The target is a T5orf172 domain-containing protein from Rhizobium.

Target sequence: MPTVKDDYLYVLTHPLYPNLCKIGKTFRPKERLSTYNTSDPYRRFTFAHVEPVFDKNLGEKVVHGLLASFRIGRTEWFRCHPDDAVRTLRSIHASTFVTE

Starting antibody Fv, with heavy and light chains each numbered sequentially: VH: EVQLQESGPSLVKPSQTLSLTCSVTGDSVKDGIWSWIRKFPGNKLEYMGYIMFDDHTNYHPSLKSRISITRDTSKNQYYLQLNSVTTEDTATYYCARYLLEYWGQGTSVTVSS VL: DIVLTQSPATLSVTPGDSVSLSCRASQSVDVFLHWYQQKSHESPRLLIKYAKYRVSGIPSRFSGSGSGTDFTLSINSVETEDFGMYFCQQSRSFPYTFGGGTKLEIK

The predicted pose of the binder on its target:
């Protein structure tokens, strides 16, 4: 049966930081992106990827843990290219979030 | 379907370098996290390390001075090199994809003179 | 390193029995605890990931529970193909570590 997808992980990007990304979670990707863009006068935040997941809290912990070496300080931003983060997230998703 | 297959020598002399290859089909080595695990006589498992994008590696601290994990994305292979082996390195060596849901068949390596 | 202690070392049971295998961590691993089965001359097989999530294709008689330091793998109505070794493994903190295993054997 297809699952109802209310949980998401995302890879956030900004053109001023082409080799950085932020990895986060949300119930509502459109609203989350809109909120990010209230802080940018040119509204240039975008999601490089949005991944439906069964458990966004677990998914975020897994990805943040695996990318810990790339983390910038105590933020949720990472020194990795968004494409590498997306490929990592897709690879982990296939193996990590099978329903019970 | 993802498949992994280990290859390399079954016998290595003490003080030599153990070199193993993992050949991967059904997935690209450039994407994901690729591990080496070994099982000692007596059923003890040890997670040796992994490689991921940008050739970022993480190694078990006890092996860090003698281990190297590398990959060749054009051949879709990744490799284990373990220098200065002793009889205590006798084990079955496995390659596996994180979260260890895909394993190779394992290759038995004996370190003996 | 986080030490995982599995108990009992050996469980001798008759097919049809229900059993519980214990894994205890020396410090919290949150939910980053996984269970494997390994039969003689085979590679390990992932059964349960992140404490409670059964991998696709694993029979429903297998279930996992726990968080933090105490974890349990339960097998409801053991079948003859279930005999073998069971290992827990943590991925909370590198180096990732395995427990010493529980041997499930026929009585």
């Amino acid at each position: 049966m297809p699952t109802v997808k209310d949980d998401y992980l995302y890879v956030l990007t900004h053109p001023l930081y082409p080799n950085l990304c932020k990895i986060g979670k949300t119930f509502r990707p459109k609203e989350r992106l809109s909120t990010y863009n209230t802080s940018d006068p040119y509204r240039r935040f975008t999601f490089a990827h949005v991944e439906p997941v069964f458990d966004k809290n677990l998914g975020e912990k897994v990805v943040h843990g695996l990318l810990a070496s790339f983390r910038i300080g105590r933020t949720e931003w990472f020194r990795c290219h968004p494409d590498d983060a997306v490929r990592t997230l897709r690879s982990i998703h296939a193996s990590t979030f099978v329903t019970e | 379907e993802v498949q992994l297959q280990e290859s390399g020598p079954s016998l290595v002399k003490p003080s030599q370098t153990l070199s193993l290859t993992c050949s991967v089909t059904g997935d690209s080595v450039k994407d994901g996290i690729w591990s080496w695990i070994r099982k000692f006589p007596g059923n003890k498992l040890e997670y040796m390390g992994y490689i991921m994008f940008d050739d970022h590696t993480n190694y078990h601290p006890s092996l860090k001075s003698r281990i190297s994990i590398t990959r060749d994305t054009s051949k879709n292979q990744y490799y284990l090199q373990l220098n200065s082996v002793t009889t205590e390195d006798t084990a079955t060596y496995y390659c596996a994809r994180y979260l260890l849901e895909y394993w190779g068949q394992g290759t038995s390596v004996t370190v003996s003179s | 390193d986080i030490v995982l202690t599995q108990s009992p070392a050996t469980l001798s049971v008759t097919p049809g029995d229900s059993v519980s295998l214990s894994c205890r961590a020396s410090q919290s691993v949150d939910v980053f605890l996984h269970w494997y089965q390994q039969k003689s001359h085979e590679s390990p097989r992932l059964l349960i990931k992140y404490a409670k999530y059964r991998v696709s294709g694993i029979p429903s008689r297998f279930s996992g529970s726990g968080s933090g330091t105490d974890f349990t793998l339960s097998i409801n109505s053991v079948e003859t193909e279930d005999f073998g070794m069971y290992f827990c493994q943590q991925s909370r903190s590198f180096p990732y570590t395995f427990g010493g295993g529980t041997k499930l054997e026929i009585k």

All structures and binding effects described here are computed, not measured.

The first variant combines heavy Y98D and L99P with light V31L and Y53I, and is predicted to bind more weakly than the starting design. Heavy D98 loses the tyrosine's packing on target L66, and light I53 only grazes target L58. Reduced hydrophobic contact probably contributes, and the start remains the working design.

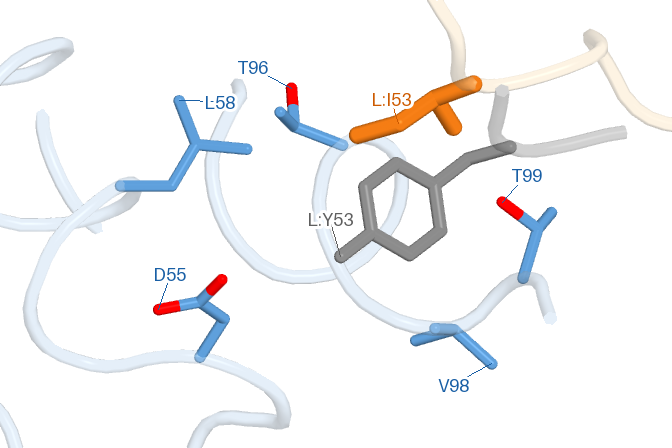
Light Y53I near target L58 and T96, with the old side chain gray, the new one orange and target residues blue. Here and below, any dashes link polar atoms that lie close in one sampled model; a bond that most other predictions lack is treated as absent in the text.

Heavy F53W and Y98I with light D30K and R54Y give a far poorer predicted binder. No reliable pose emerges, so the new contacts are unknown. Light D30 had formed a salt bridge with target K61, which a lysine might instead repel.

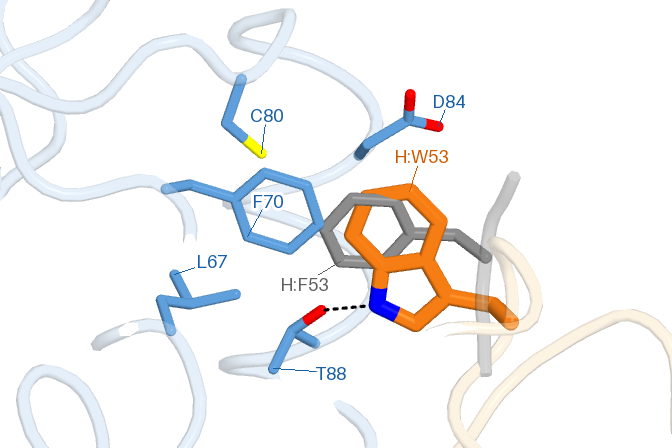
Heavy F53W with target L67, F70, C80 and D84.

With heavy E101D and light V55M, the design is predicted to bind much more weakly, and its placement is uncertain. Heavy E101 had hydrogen-bonded to target S95, and the shorter aspartate may not reach it in this setting.

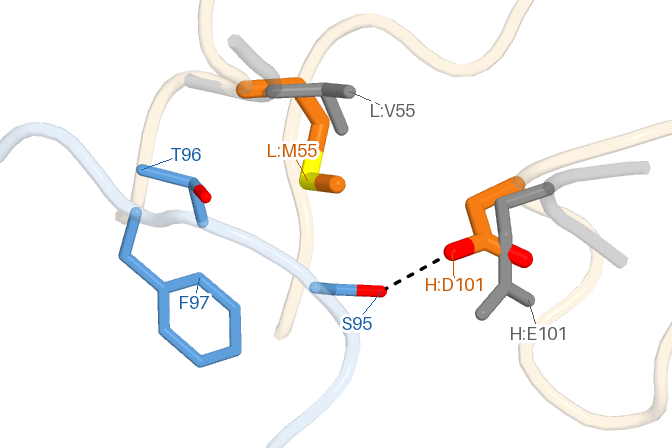
Light V55M and heavy E101D with target S95, T96 and F97.

Heavy F53I, D54R, H56Y and E101D leave predicted binding about the same and are not kept. Heavy R54 replaces a like-charge approach to target D84 with a salt bridge, and heavy Y56 adds packing on target S69. These gains may be offset as heavy I53 covers less surface and heavy D101 loses the bond to target S95.

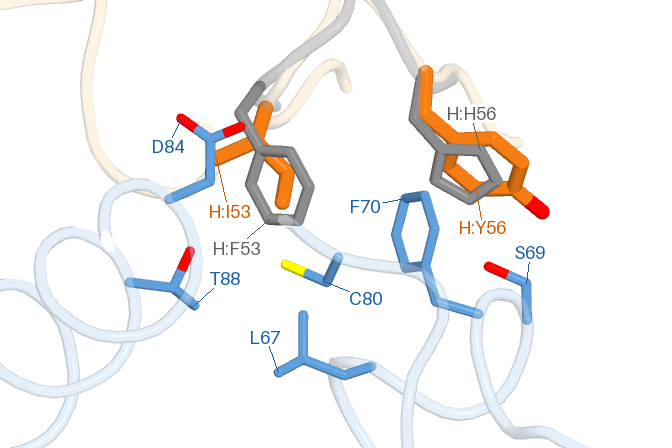
Heavy F53I and H56Y with target L67, S69 and F70.

A variant carrying heavy F53I, D54R and E101D with light V55M is predicted to bind more tightly and becomes the working design. In the CDR-H2 loop, heavy I53 rests on target F70 and D84, and heavy R54 again pairs with that aspartate. Light M55 reaches target F97, where valine had no steady contact. Heavy E101D and light V55M fared badly as a pair, so their effect appears to depend on the CDR-H2 mutations.

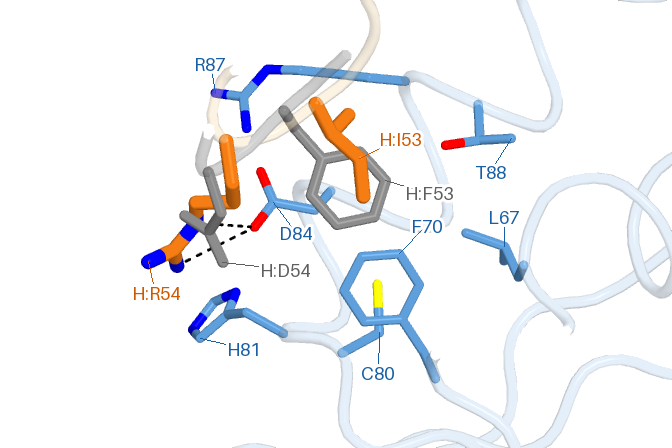
Heavy F53I and D54R with target F70, D84 and R87.

Heavy G32K and Y102F with light K49S and Y53E make little difference to predicted binding and are set aside. Heavy K32 packs on target R90, while light S49 and E53 both retain contact with target F97. Light R54 loses its backbone hydrogen bond to target V98, so gains and losses may cancel.

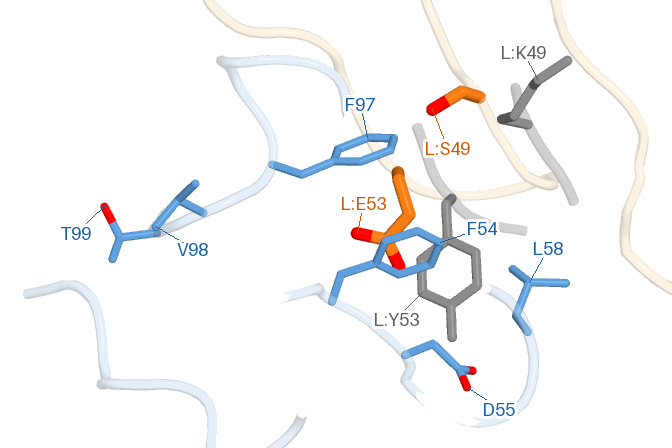
Light Y53E and K49S with target F54 and F97.

Heavy Y50W and I53L with light Y53D and R54L yield a much poorer predicted binder. The pose shifts, and heavy L53 no longer packs on target F70. In CDR-L2, light D53 leaves target F54 and F97, and light L54 lacks the bond to target V98, suggesting that both loops lose their hold.

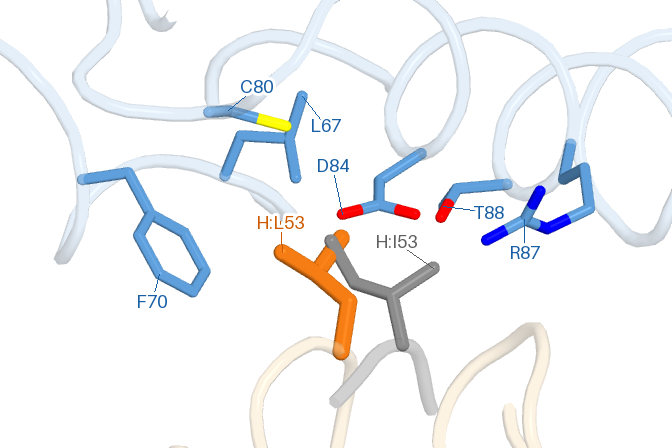
Heavy I53L with target L67, F70 and D84.

The combination of heavy Y50N and L99A with light F32N and Y50N is predicted to bind far more weakly. No dependable pose is found. The light-chain rings had covered target L58 and V62, a nonpolar patch that small, polar asparagines probably suit badly.

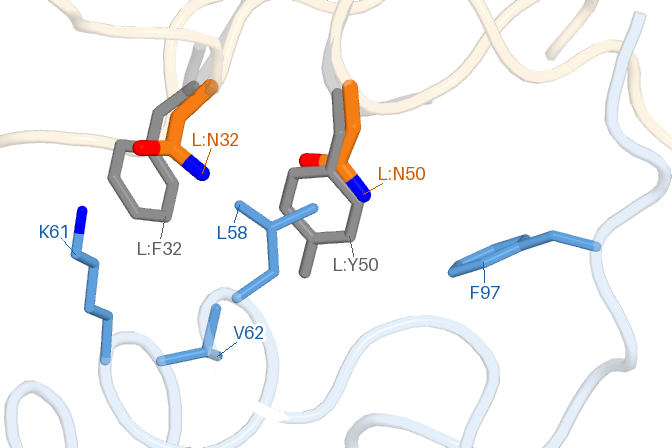
Light Y50N and F32N, overlaid on the earlier pose, with target L58, K61, V62 and F97.

Heavy I33V, H56F and L99P with light Y96L make a poorer predicted binder. The shorter heavy V33 keeps target L66 but loses S91, and heavy P99 moves from target I92 to S95. Light R54 and M55 also lose their contacts with target V98 and F97, which may outweigh the packing heavy F56 gains on target S69.

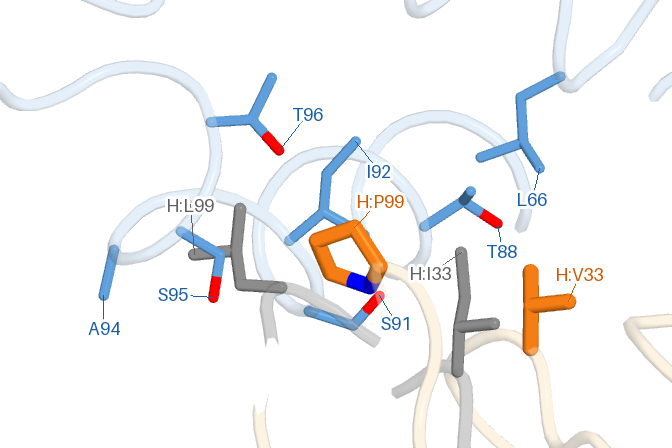
Heavy L99P and I33V with target L66, S91, I92 and S95.

With heavy I53V, L99F and Y102W plus light Y53V, the antibody is predicted to bind much more weakly. Heavy F99 gains target V62, but heavy V53 loses target F70 and light V53 has no steady partner. Both valines may be too short to reach the target's aromatic rings.

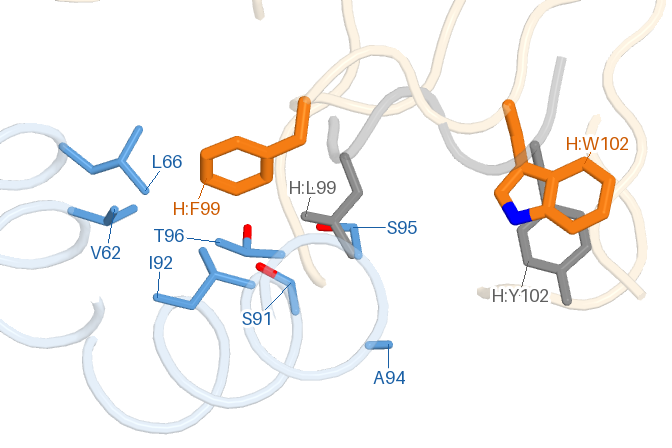
Heavy L99F and Y102W with target V62, I92 and A94.

Heavy W34N and Y98H with light F32L and Y96W produce a better predicted binder, which becomes the working design. In CDR-H3, heavy H98 hydrogen-bonds to target S91, while light W96 takes over the packing on target L66 that heavy Y98 supplied. In CDR-H1, heavy D31 gains a salt bridge to target R90, and heavy G32 a backbone bond to target R87. These gains plausibly outweigh the reduced packing of light L32 and the loss of heavy R54's salt bridge. Heavy N34 makes no steady contact, and no single mutation can be credited.

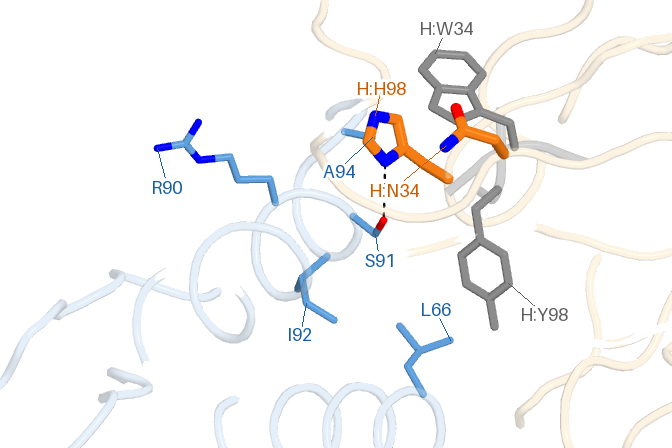
Heavy Y98H and W34N with target L66, R90 and S91.

Heavy G32A and Y102F with light Y50R and Y53N are predicted to make the design bind far more weakly. The pose moves, and light R50 gives up the tyrosine's packing on target L58, V62 and F97. Heavy A32 loses the bond to target R87, and heavy F102 lacks the hydroxyl that likely bonded to the backbone of target A94.

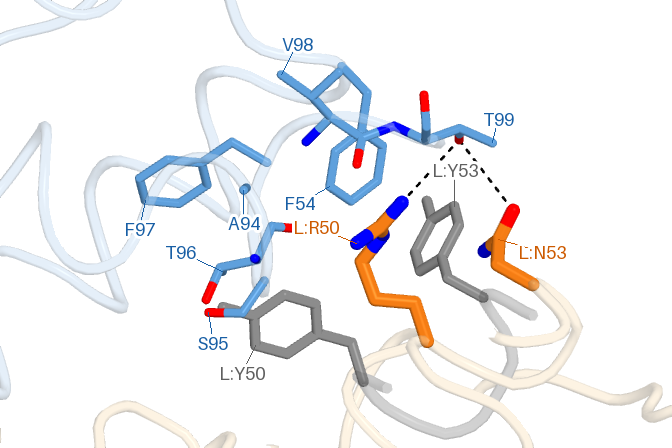
Light Y50R and Y53N with target F54, T96 and F97.

Pairing heavy D101S with light Y50R gives a much poorer predicted binder. Heavy S101 loses the hydrogen bond that aspartate now makes with target S95. Light R50 again leaves the hydrophobic patch, and in the shifted pose heavy D31 parts from target R90.

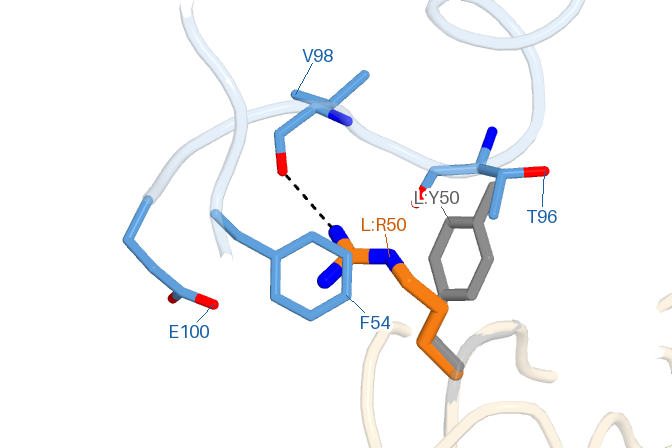
Light Y50R, with the old binder overlaid on the new pose, beside target F54 and T96.

A variant with heavy G32Q and light Y50R, M55I and S56L is predicted to bind far more weakly. Light R50 bonds to the backbone of target T96 and V98, but light I55 and L56 lose contact and the pose is displaced. Although never tested alone, light Y50R always accompanies a large predicted loss, suggesting that backbone bonds cannot replace the ring's packing.

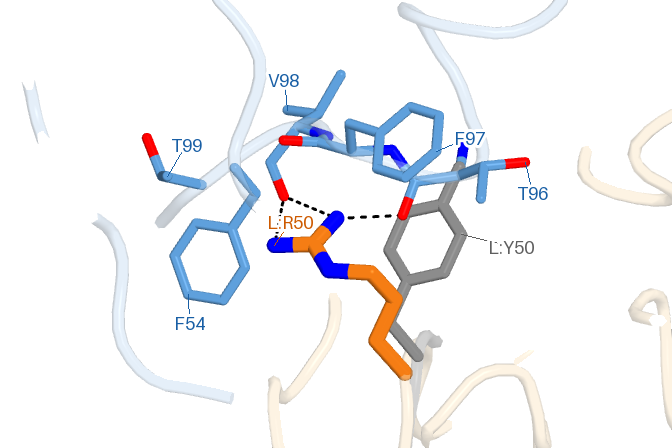
Light Y50R, with the old binder overlaid on the new pose, beside target F54, T96 and V98.

Light V31G, L32F, Y53A and R54Y together make a far poorer predicted binder. Light F32 restores packing on target L58, K61 and V62, but light A53 loses target F97 and light Y54 loses the bond to target V98. That bond uses backbone atoms, so the substitutions probably act by repositioning the loop.

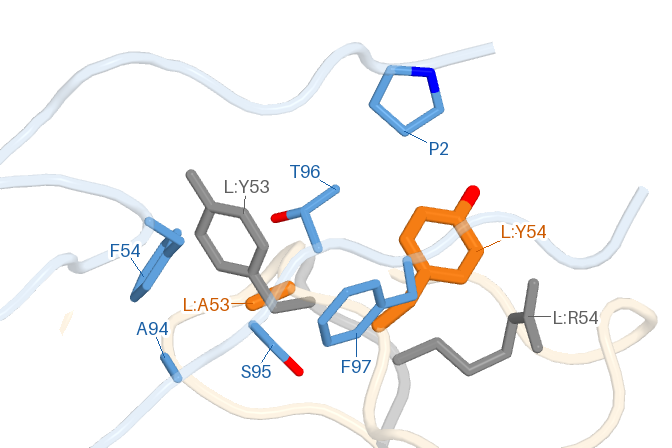
Light R54Y and Y53A, with the old binder overlaid on the new pose, beside target P2, F54 and F97.

With heavy K30G, M52L and H98Y plus light W96Y, the design is predicted to bind much more weakly. Heavy Y98 packs on target S91 without histidine's hydrogen bond, and light Y96 only brushes target L66. Removing heavy K30's like charge beside target R87 and regaining the salt bridge to target D84 apparently do not compensate.

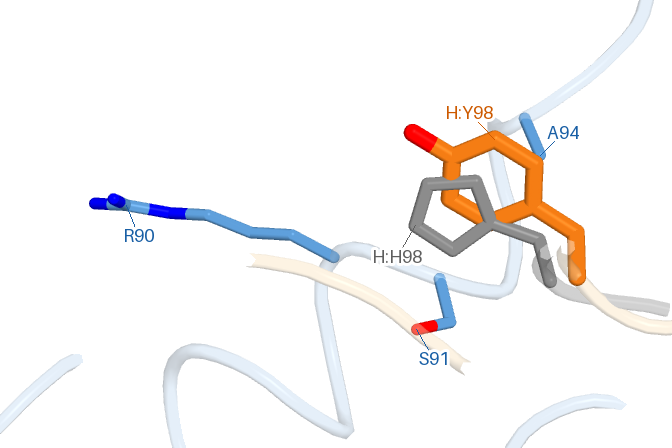
Heavy H98Y with target R90, S91 and A94.

Light L32F, K49L, Y53T and S56H give a far poorer predicted binder. Light L49 and T53 both leave target F97, and light H56 loses the backbone bond to target T96. Heavy D31 and G32 also lose their bonds to target R90 and R87, respectively, so the disturbance seems to spread across the interface.

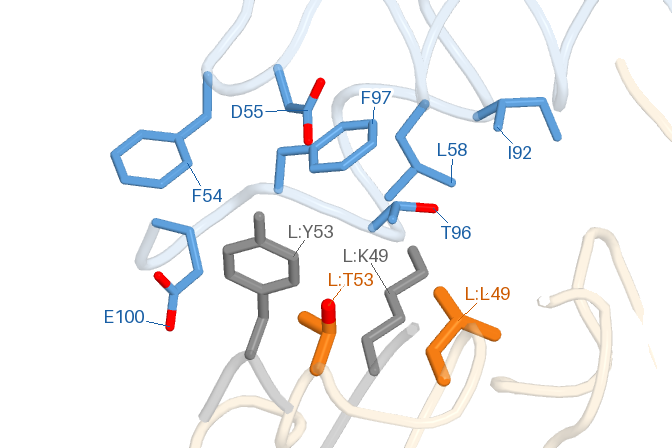
Light Y53T and K49L with target F54, T96 and F97.

The variant with light R92Q and F94R is predicted to bind more tightly and becomes the working design. Neither CDR-L3 position had a steady contact before. Light Q92 now hydrogen-bonds to target K61, a better chemical match than arginine, and light R94 bonds to the backbone of target G65. The gain plausibly comes from adding polar contacts while preserving the main interface.

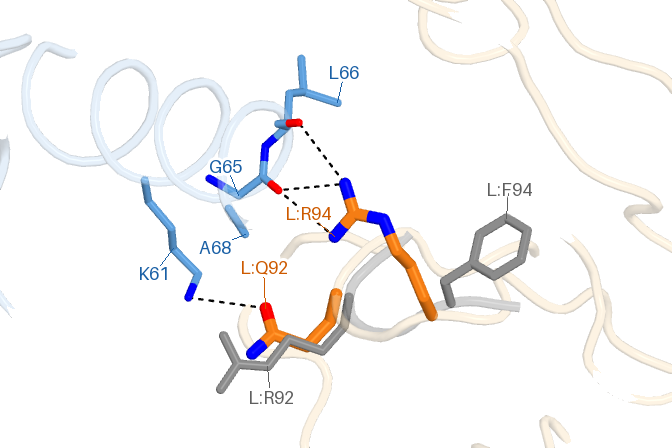
Light F94R and R92Q with target K61 and G65.

This design is the best overall and a far better predicted binder than the start, with a confidently modelled interface. It carries heavy W34N, F53I, D54R, Y98H and E101D, and light F32L, V55M, R92Q, F94R and Y96W.

Final sequence: VH: EVQLQESGPSLVKPSQTLSLTCSVTGDSVKDGINSWIRKFPGNKLEYMGYIMIRDHTNYHPSLKSRISITRDTSKNQYYLQLNSVTTEDTATYYCARHLLDYWGQGTSVTVSS VL: DIVLTQSPATLSVTPGDSVSLSCRASQSVDVLLHWYQQKSHESPRLLIKYAKYRMSGIPSRFSGSGSGTDFTLSINSVETEDFGMYFCQQSQSRPWTFGGGTKLEIK

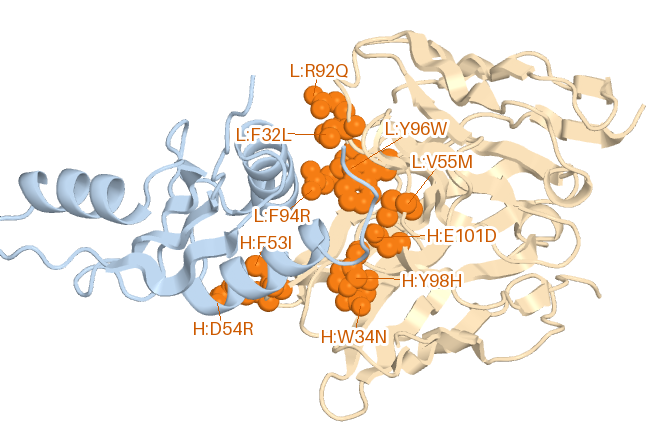
The final complex, with the target pale blue, the binder pale orange and side chains that differ from the start as orange spheres.

The predictions favor aromatic or nonpolar side chains over the target's hydrophobic patches: light Y50 on target F54, L58 and V62, light Y53 and M55 on target F97, light W96 and heavy I33 on target L66, and heavy I53 on target L67 and F70. They favor acids facing the target's basic residues, with heavy D31 at target R87 and R90 and light D30 at target K61. Hydrogen-bonding side chains suit heavy H98, D101 and Y102 along target S91 to S95, and light Q92 and R94 at target K61 and G65. Heavy G32 and light R54 and S56 add backbone bonds worth preserving.

The predictions disfavor arginine or asparagine at light 50, short side chains at light 53, and mutations that pull CDR-L2 away from target T96 to V98. Regaining the salt bridge to target D84 does not make up for contacts lost elsewhere. Because every variant changes several residues, these preferences are inferences from combinations.